A nanobody against a Microgenomates nuclease domain

The starting design is a 116-residue nanobody that sits with its CDR3 against a set of β-strands in the target, the Phage-Barnase-EndoU-ColicinE5/D-RelE like nuclease 3 domain-containing protein from the Microgenomates group. All structures and outcomes here come from computational prediction, and none has been tested experimentally.

Target sequence: MHLLKGAAKDFFKKNKYVYSPTFRKEKIFLNSKGINHLFYKGSRSGRNLKEVQTRIKLLPRAITLLKLMPIAQEEDFYIQDKVKYKFWAFEGVVKGKKIKVIVRQIGNGNKHFWSVIPSWRKNRFGIVNSRKKLSKT

Starting nanobody: QVQLVESGGGLVQPGGRLRLSCAASGFIFRKMDRQWYRQSPGTERELVAAIDGSGGSTDYGDSVKGRFTISRDNAKTTVYLEMNSLKPEDTATYYCSADRFSLDYWGRGTQVTVSS

The two are predicted to dock like this:
Amino acid sequence: MHLLKGAAKDFFKKNKYVYSPTFRKEKIFLNSKGINHLFYKGSRSGRNLKEVQTRIKLLPRAITLLKLMPIAQEEDFYIQDKVKYKFWAFEGVVKGKKIKVIVRQIGNGNKHFWSVIPSWRKNRFGIVNSRKKLSKT
Amino acid sequence: QVQLVESGGGLVQPGGRLRLSCAASGFIFRKMDRQWYRQSPGTERELVAAIDGSGGSTDYGDSVKGRFTISRDNAKTTVYLEMNSLKPEDTATYYCSADRFSLDYWGRGTQVTVSS
Repeated sequence: MHLLKGAAKDFFKKNKYVYSPTFRKEKIFLNSKGINHLFYKGSRSGRNLKEVQTRIKLLPRAITLLKLMPIAQEEDFYIQDKVKYKFWAFEGVVKGKKIKVIVRQIGNGNKHFWSVIPSWRKNRFGIVNSRKKLSKT
Repeated sequence: QVQLVESGGGLVQPGGRLRLSCAASGFIFRKMDRQWYRQSPGTERELVAAIDGSGGSTDYGDSVKGRFTISRDNAKTTVYLEMNSLKPEDTATYYCSADRFSLDYWGRGTQVTVSS
């Protein structure tokens, strides 16, 4: 895990932001919030090693997708303690892999990279992290 | 803080029925995708039912199709699992979950025991 944190930090140092046509070429920052979410789910639950490796491997594809997509496929928000947390989801195929990239904005702050997920991880019904077939047999 | 709380579990005879509820509290998206999972001791957690954020699409595990129905009430941020024709193999801890935008939340679970 320590080596993976170093790799993520190095990638973010080399790619501090990206422009997206969706936001009229506003900067989308790759910052500590995105790094932290690669390793932790919001409740301090650590992600497993394989999940972290997969997400880090997809980071270059995430950059490419954000640069190319003119519109997000989904957007929504929630409010916590009078602060708005807004999210955008982008889906596409990059270098033969279908991925989903999430961008977040907290209040009036800068937009930042939040997550990258292989699309196989979610089906059309929102099922996540199940690597095993649903089966009773 | 988002919290999911399951209720409605219990002991029931084979052929019986139960209705599970999962209420969400905190700052959750109205259009969260919701799921029910179950786990028996010594087994891996399995998906039982799923309903998307719009409420238009549902899916079920093969072993429960035709017997279980998932539904949602977005006004109460609650998801339900109607369980009919219960069998001993349905005995498990049932967990609800919610997810959107790479944010996922899990309940503590409620026990369902099907035994004569």

Numbering is sequential along each chain and follows no antibody scheme. In CDR3, Phe101 lies against target Glu74, Glu75, Asp76, Phe87, Ala89 and Ile102, with a backbone hydrogen bond to Trp114. Nanobody Arg100 forms salt bridges with target Glu74 and Asp76, Ser102 hydrogen-bonds to His37 and Ser115, Leu103 rests on Phe87 and Trp114, and Asp104 meets Lys41. From CDR1, Phe27 covers target Ile79 and Gln80, while Phe29 covers Asp76, Phe77, Tyr78 and Phe87. In CDR2, Asp59 touches target Phe125.

Mutations are always in the nanobody. Each mutant is made from the baseline, the best design so far, and compared with it. The starting design is the first baseline.

The mutant p.Phe27Tyr + p.Leu103Val is predicted to be neutral, and the baseline stands. The pose shifts, and the ring at position 27 moves from target Ile79 and Gln80 to Tyr78. The shorter Val103 keeps target Phe87 but no longer reaches Trp114. Both side chains remain largely nonpolar and find something to lie against, which may explain the tolerance.

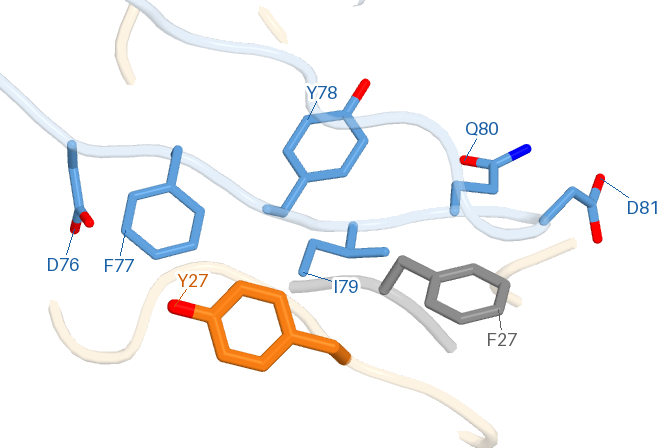
The site of p.Phe27Tyr, with the old side chain in gray, the new one in orange and target residues Asp76 to Asp81 in blue. These views use one predicted model apiece and draw its polar contacts as dashes; the text follows the consensus of the predictions, so the two can differ.

With p.Phe29Leu + p.Asp52Tyr + p.Leu103Ala + p.Asp104Glu, predicted binding is much weaker. No reliable pose emerges, so only the former contacts can guide interpretation. Phe29 and Leu103 both bear on target Phe87, and shrinking them together could strip away much of the nonpolar interface. Asp52 only grazes target Arg124, and Asp104 lies by Lys41. None of the four mutations can be blamed individually.

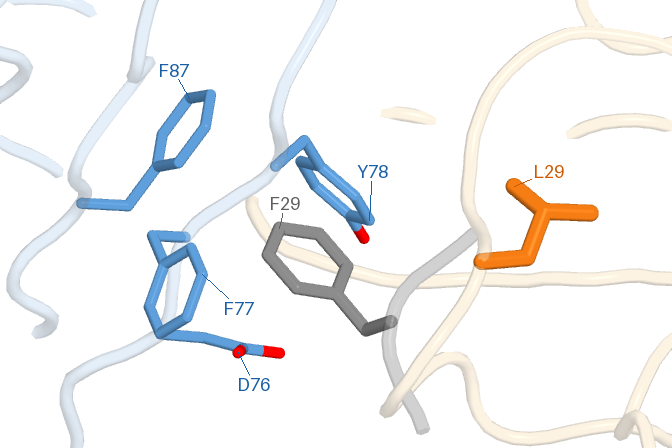
The site of p.Phe29Leu, with target Asp76, Phe77, Tyr78 and Phe87.

Predicted binding is essentially unchanged by p.Ser57Trp + p.Thr58Ile, which is not adopted. Neither original CDR2 residue has a consistent contact. In a shifted pose, Trp57 reaches Ile127 in a target loop, while Ile58 remains unengaged. An extra hydrophobic contact here seems to add little.

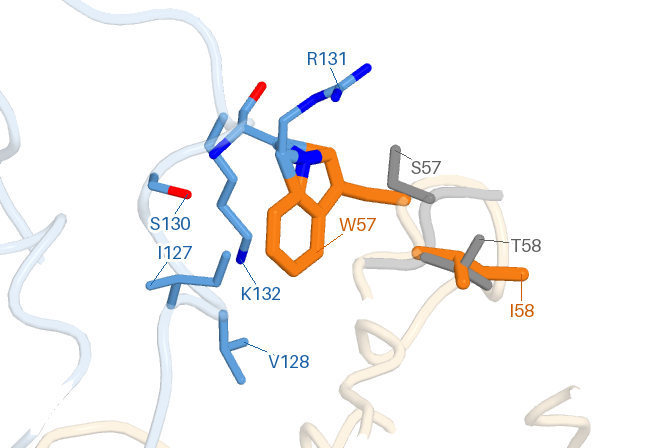
The sites of p.Ser57Trp + p.Thr58Ile, with the old nanobody laid onto the new pose, near target Ile127, Val128, Ser130, Arg131 and Lys132.

The combination p.Phe27Gln + p.Thr58Ala is predicted to be neutral and leaves the baseline in place. The nanobody repositions, and Gln27 merely brushes target Ile79, where phenylalanine covers both Ile79 and Gln80. Position 58 makes no lasting contact either way. The aromatic ring at position 27 thus appears dispensable.

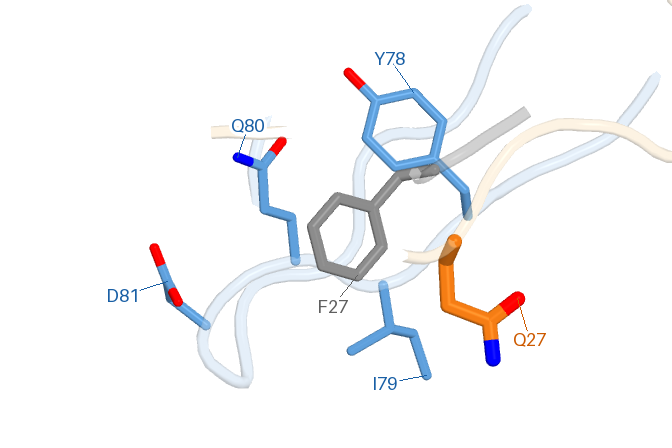
The site of p.Phe27Gln, with target Tyr78, Ile79, Gln80 and Asp81.

On its own, p.Leu103Thr is predicted to be deleterious. The mutant has no dependable pose, whereas leucine lies against the rings of target Phe87 and Trp114. Threonine is close in shape to the valine tolerated earlier but has a hydroxyl in place of one methyl group. This suggests that the aromatic patch accepts some shortening more readily than added polarity.

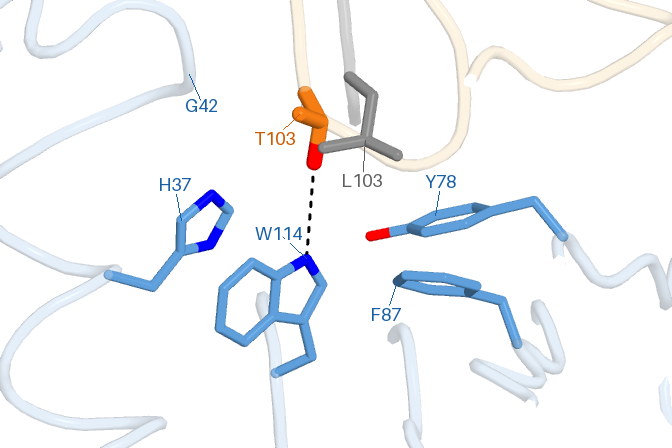
The site of p.Leu103Thr, with target His37, Gly42, Tyr78, Phe87 and Trp114.

For p.Phe27Leu + p.Phe101Ile, the modelled interaction gets much weaker. The model cannot place this mutant with any certainty. Since position 27 has already accepted tyrosine and glutamine, suspicion falls on position 101, although the two are not separated. A branched isoleucine probably cannot reproduce the broad contact of a flat ring with target Phe87, Ala89, Ile102 and their neighbours.

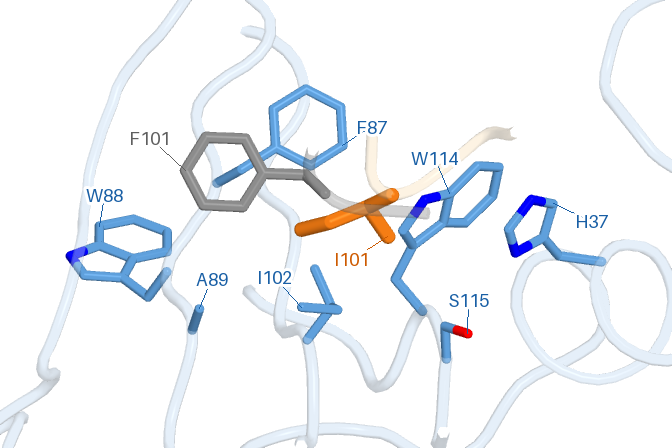
The site of p.Phe101Ile, with the mutant laid onto the baseline pose, among target His37, Phe87, Trp88, Ala89, Ile102, Trp114 and Ser115.

The mutant p.Gly53Trp + p.Ser102Asp is predicted to bind more tightly and becomes the baseline. The pose adjusts, and Trp53 in CDR2 lies against target Glu74 and hydrogen-bonds to it, where glycine has no steady partner. Asp102 preserves serine's backbone hydrogen bond to target His37 and its hydrogen bond to Ser115. It also fits against His37, Ser115 and Ile117 and adds salt bridges to Arg47 and Arg55. A carboxylate is a natural match for two arginines, but either mutation, or both, could account for the gain.

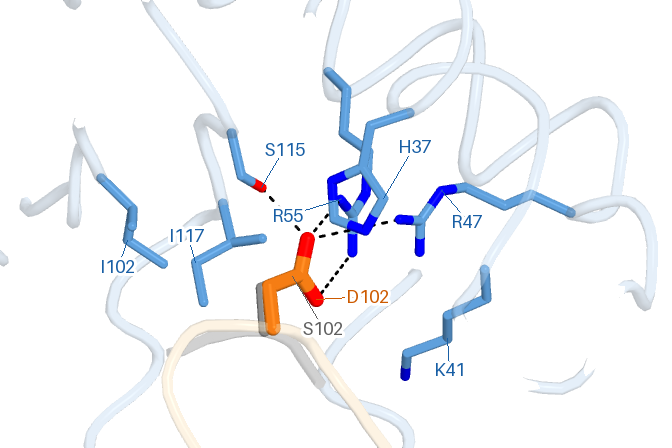
The site of p.Ser102Asp, with target His37, Lys41, Arg47, Arg55, Ile102, Ser115 and Ile117.

Predicted binding is sharply reduced by p.Asp59Glu + p.Asp99Val + p.Arg100Trp + p.Asp104Asn. No credible pose is found. In the baseline, Arg100 pairs with target Glu74 and Asp76, and Asp104 now forms a salt bridge with Lys41. Neutral replacements can make none of these ion pairs, a plausible cause of the loss. Effects from Asp59, which touches target Phe125, or the unengaged Asp99 cannot be excluded.

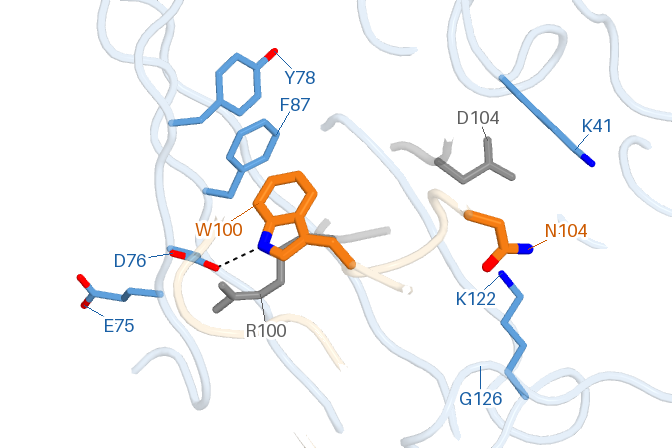
The sites of p.Arg100Trp + p.Asp104Asn, with target Lys41, Glu75, Asp76, Tyr78, Phe87, Lys122 and Gly126.

The single mutant p.Asp102Phe is predicted to bind far more weakly. Its placement on the target is unresolved. Phenylalanine can neither pair with target Arg47 and Arg55 nor offer a side-chain hydrogen bond to Ser115, and it brings bulk into a polar site. As both serine and aspartate support a defined pose, the position appears to need a small polar residue.

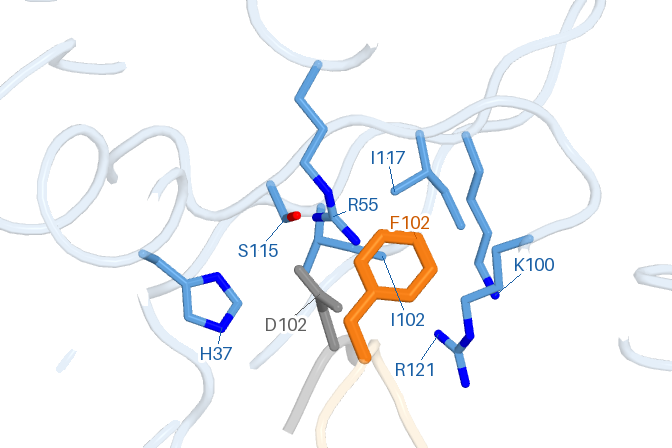
The site of p.Asp102Phe, with target His37, Arg55, Lys100, Ile102, Ser115, Ile117 and Arg121.

With p.Phe27Val + p.Lys31His + p.Ser54Arg + p.Asp104Glu, predicted binding is improved, and all four mutations enter the baseline. The pose shifts. Val27 touches target Tyr78 alone, where phenylalanine has been touching Tyr78 and Ile79. His31, like the lysine before it, has no stable contact, and Arg54 skims target Gln73 and Glu74, which serine does not engage. Glu104 conserves the salt bridge to target Lys41. These modest differences do not reveal the source of the gain.

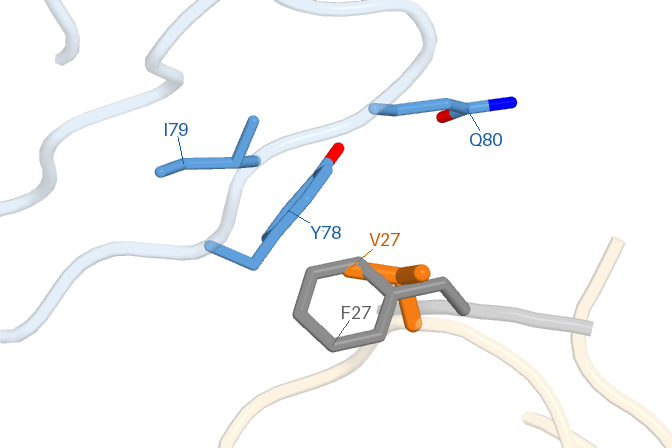
The site of p.Phe27Val, with target Tyr78, Ile79 and Gln80.

The pair p.Phe101Glu + p.Glu104Asn is predicted to be strongly deleterious. It yields no trustworthy pose. Glutamate would put a negative charge into the site that holds the Phe101 ring, which by now includes target Trp88 and is bordered by the acidic Glu74, Glu75 and Asp76. Asparagine also gives up the charge that pairs with target Lys41. Both changes may contribute.

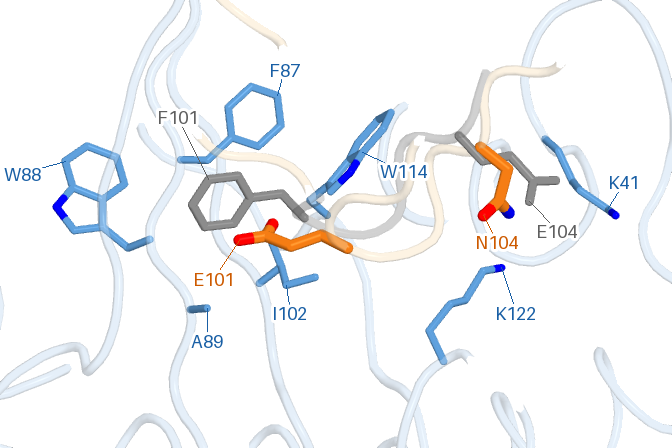
The sites of p.Phe101Glu + p.Glu104Asn, with the mutant laid onto the baseline pose, near target Lys41, Phe87, Trp88, Ala89, Ile102, Trp114 and Lys122.

After p.Ile28Leu + p.Asp99Gly, predicted binding stays about the same, and the baseline is retained. Either side chain at position 28 only grazes target Tyr78, and glycine drops the faint contact of Asp99 with target Lys122. A shift in pose brings nanobody Asp33 against target Phe125 and nanobody Asp102 back against Ile117, with no evident net benefit.

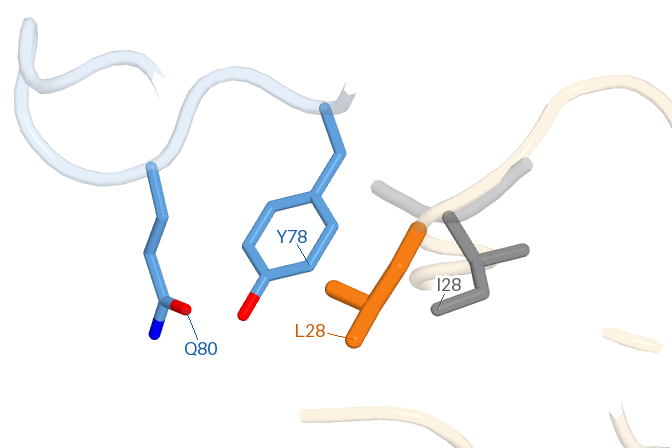
The site of p.Ile28Leu, with target Tyr78 and Gln80.

Predicted binding is far weaker for p.Ile28Val + p.Phe101Lys. The model settles on no convincing arrangement. Ile28 is marginal to the interface, so the loss of Phe101 is the likelier cause. Although lysine might seem suited to the target's nearby acids, its flexible, charged side chain is probably a poor substitute for a ring against Phe87, Trp88, Ala89 and Ile102.

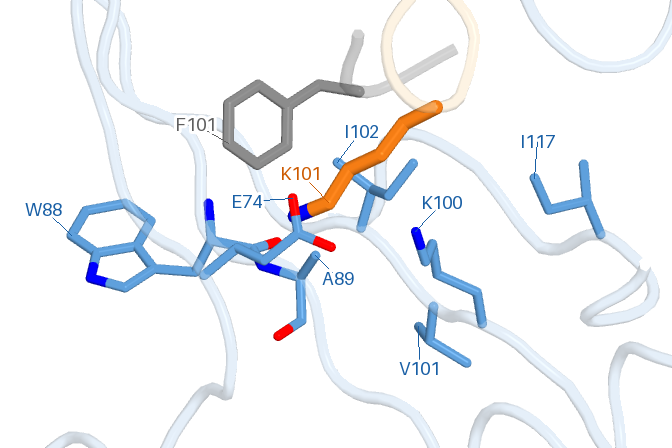
The site of p.Phe101Lys, with the mutant laid onto the baseline pose, among target Glu74, Trp88, Ala89, Lys100, Val101, Ile102 and Ile117.

The mutant p.Val27Phe + p.Asp99Thr is predicted to bind more weakly. In the altered pose, the restored Phe27 finds no consistent partner, whereas valine rests on target Tyr78. Thr99 loses the light touch on target Lys122, and nanobody Glu104 gains packing against Lys41. Because glycine at position 99 was tolerated, the bulk at position 27 may be responsible, though threonine is not tested separately.

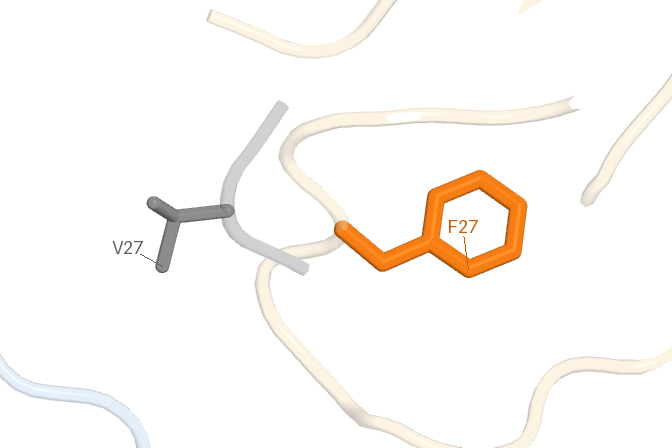
The site of p.Val27Phe, with the old nanobody laid onto the new pose and no target residue close enough to be drawn.

When p.Trp53Gly is introduced alone, the modelled interaction gets weaker. This reversion removes both the packing and the hydrogen bond between the indole and target Glu74. The pose changes and nanobody Arg54 forms a salt bridge with Glu74, apparently without making up the loss. Trp53 therefore contributes to predicted binding in its own right in this baseline.

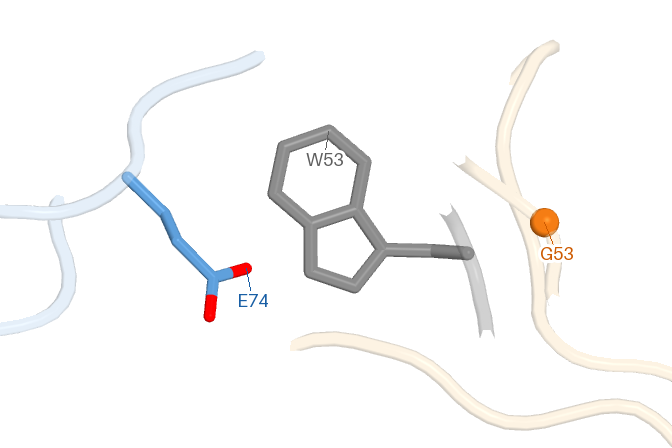
The site of p.Trp53Gly, with target Glu74.

The mutation p.Val27Ala is predicted to be beneficial and is carried into the baseline. Alanine keeps the contact with target Tyr78 and, as the pose shifts, adds one with Gln80. A smaller side chain that touches more of the target suggests that CDR1 can now settle closer to this strand.

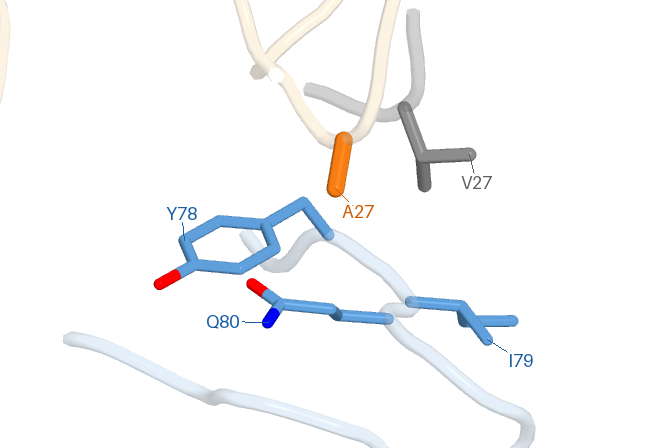
The site of p.Val27Ala, with target Tyr78, Ile79 and Gln80.

For p.Asp33Gln + p.Phe101Tyr, predicted binding is reduced. Position 33 has no regular contact before or after. Tyr101 keeps the backbone hydrogen bond to target Trp114 and gains a hydrogen bond to Asp76, but of phenylalanine's extensive packing only that on Phe87 survives. The nanobody moves, and its Trp53 loses the hydrogen bond to target Glu74. The added hydroxyl may draw the ring out of its seat, although an effect of Gln33 remains possible.

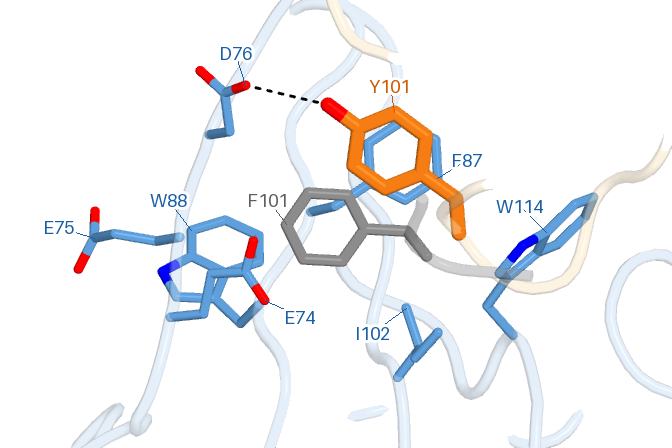
The site of p.Phe101Tyr, with target Glu74, Glu75, Asp76, Phe87, Trp88, Ile102 and Trp114.

The best design overall carries p.Phe27Ala + p.Lys31His + p.Gly53Trp + p.Ser54Arg + p.Ser102Asp + p.Asp104Glu. It is predicted to bind much more tightly than the starting design, with a confidently modelled interface that also includes a hydrogen bond from framework Gln1 to target Gln80.

Final nanobody: QVQLVESGGGLVQPGGRLRLSCAASGAIFRHMDRQWYRQSPGTERELVAAIDWRGGSTDYGDSVKGRFTISRDNAKTTVYLEMNSLKPEDTATYYCSADRFDLEYWGRGTQVTVSS

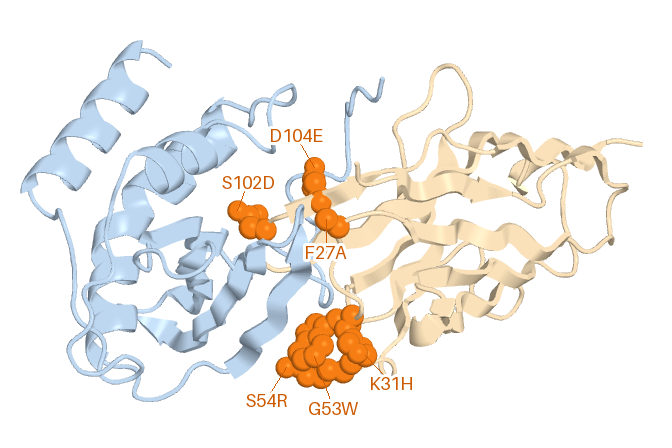
The whole final complex, with the target in pale blue, the nanobody in pale orange and the side chains that differ from the start as orange spheres.

Against this target, the predictions favor a CDR3 that interleaves charged and hydrophobic side chains. Phe101 fills the site around target Phe87, Trp88, Ala89 and Ile102, and a nonpolar residue such as Leu103 covers Phe87 and Trp114. Around them, Arg100 meets target Glu74 and Asp76, the small acidic Asp102 meets Arg47, Arg55 and Ser115, and an acid at position 104 meets Lys41. Outside CDR3, the predictions favor Trp53 against target Glu74, a small residue at position 27 beside Tyr78 and Gln80, and keeping Phe29 across Asp76 to Tyr78 and Phe87. Support for nanobody positions 29, 100 and 104 rests on contacts and combined mutations only.

The predictions disfavor a bulky nonpolar ring at nanobody position 102, polar threonine at 103 and loss of the indole at 53. Every mutant that replaces Phe101, even with tyrosine, or removes the charge at 104 is also predicted to bind more weakly, though each carries other mutations. Changes at positions 57 and 58 appear to offer little.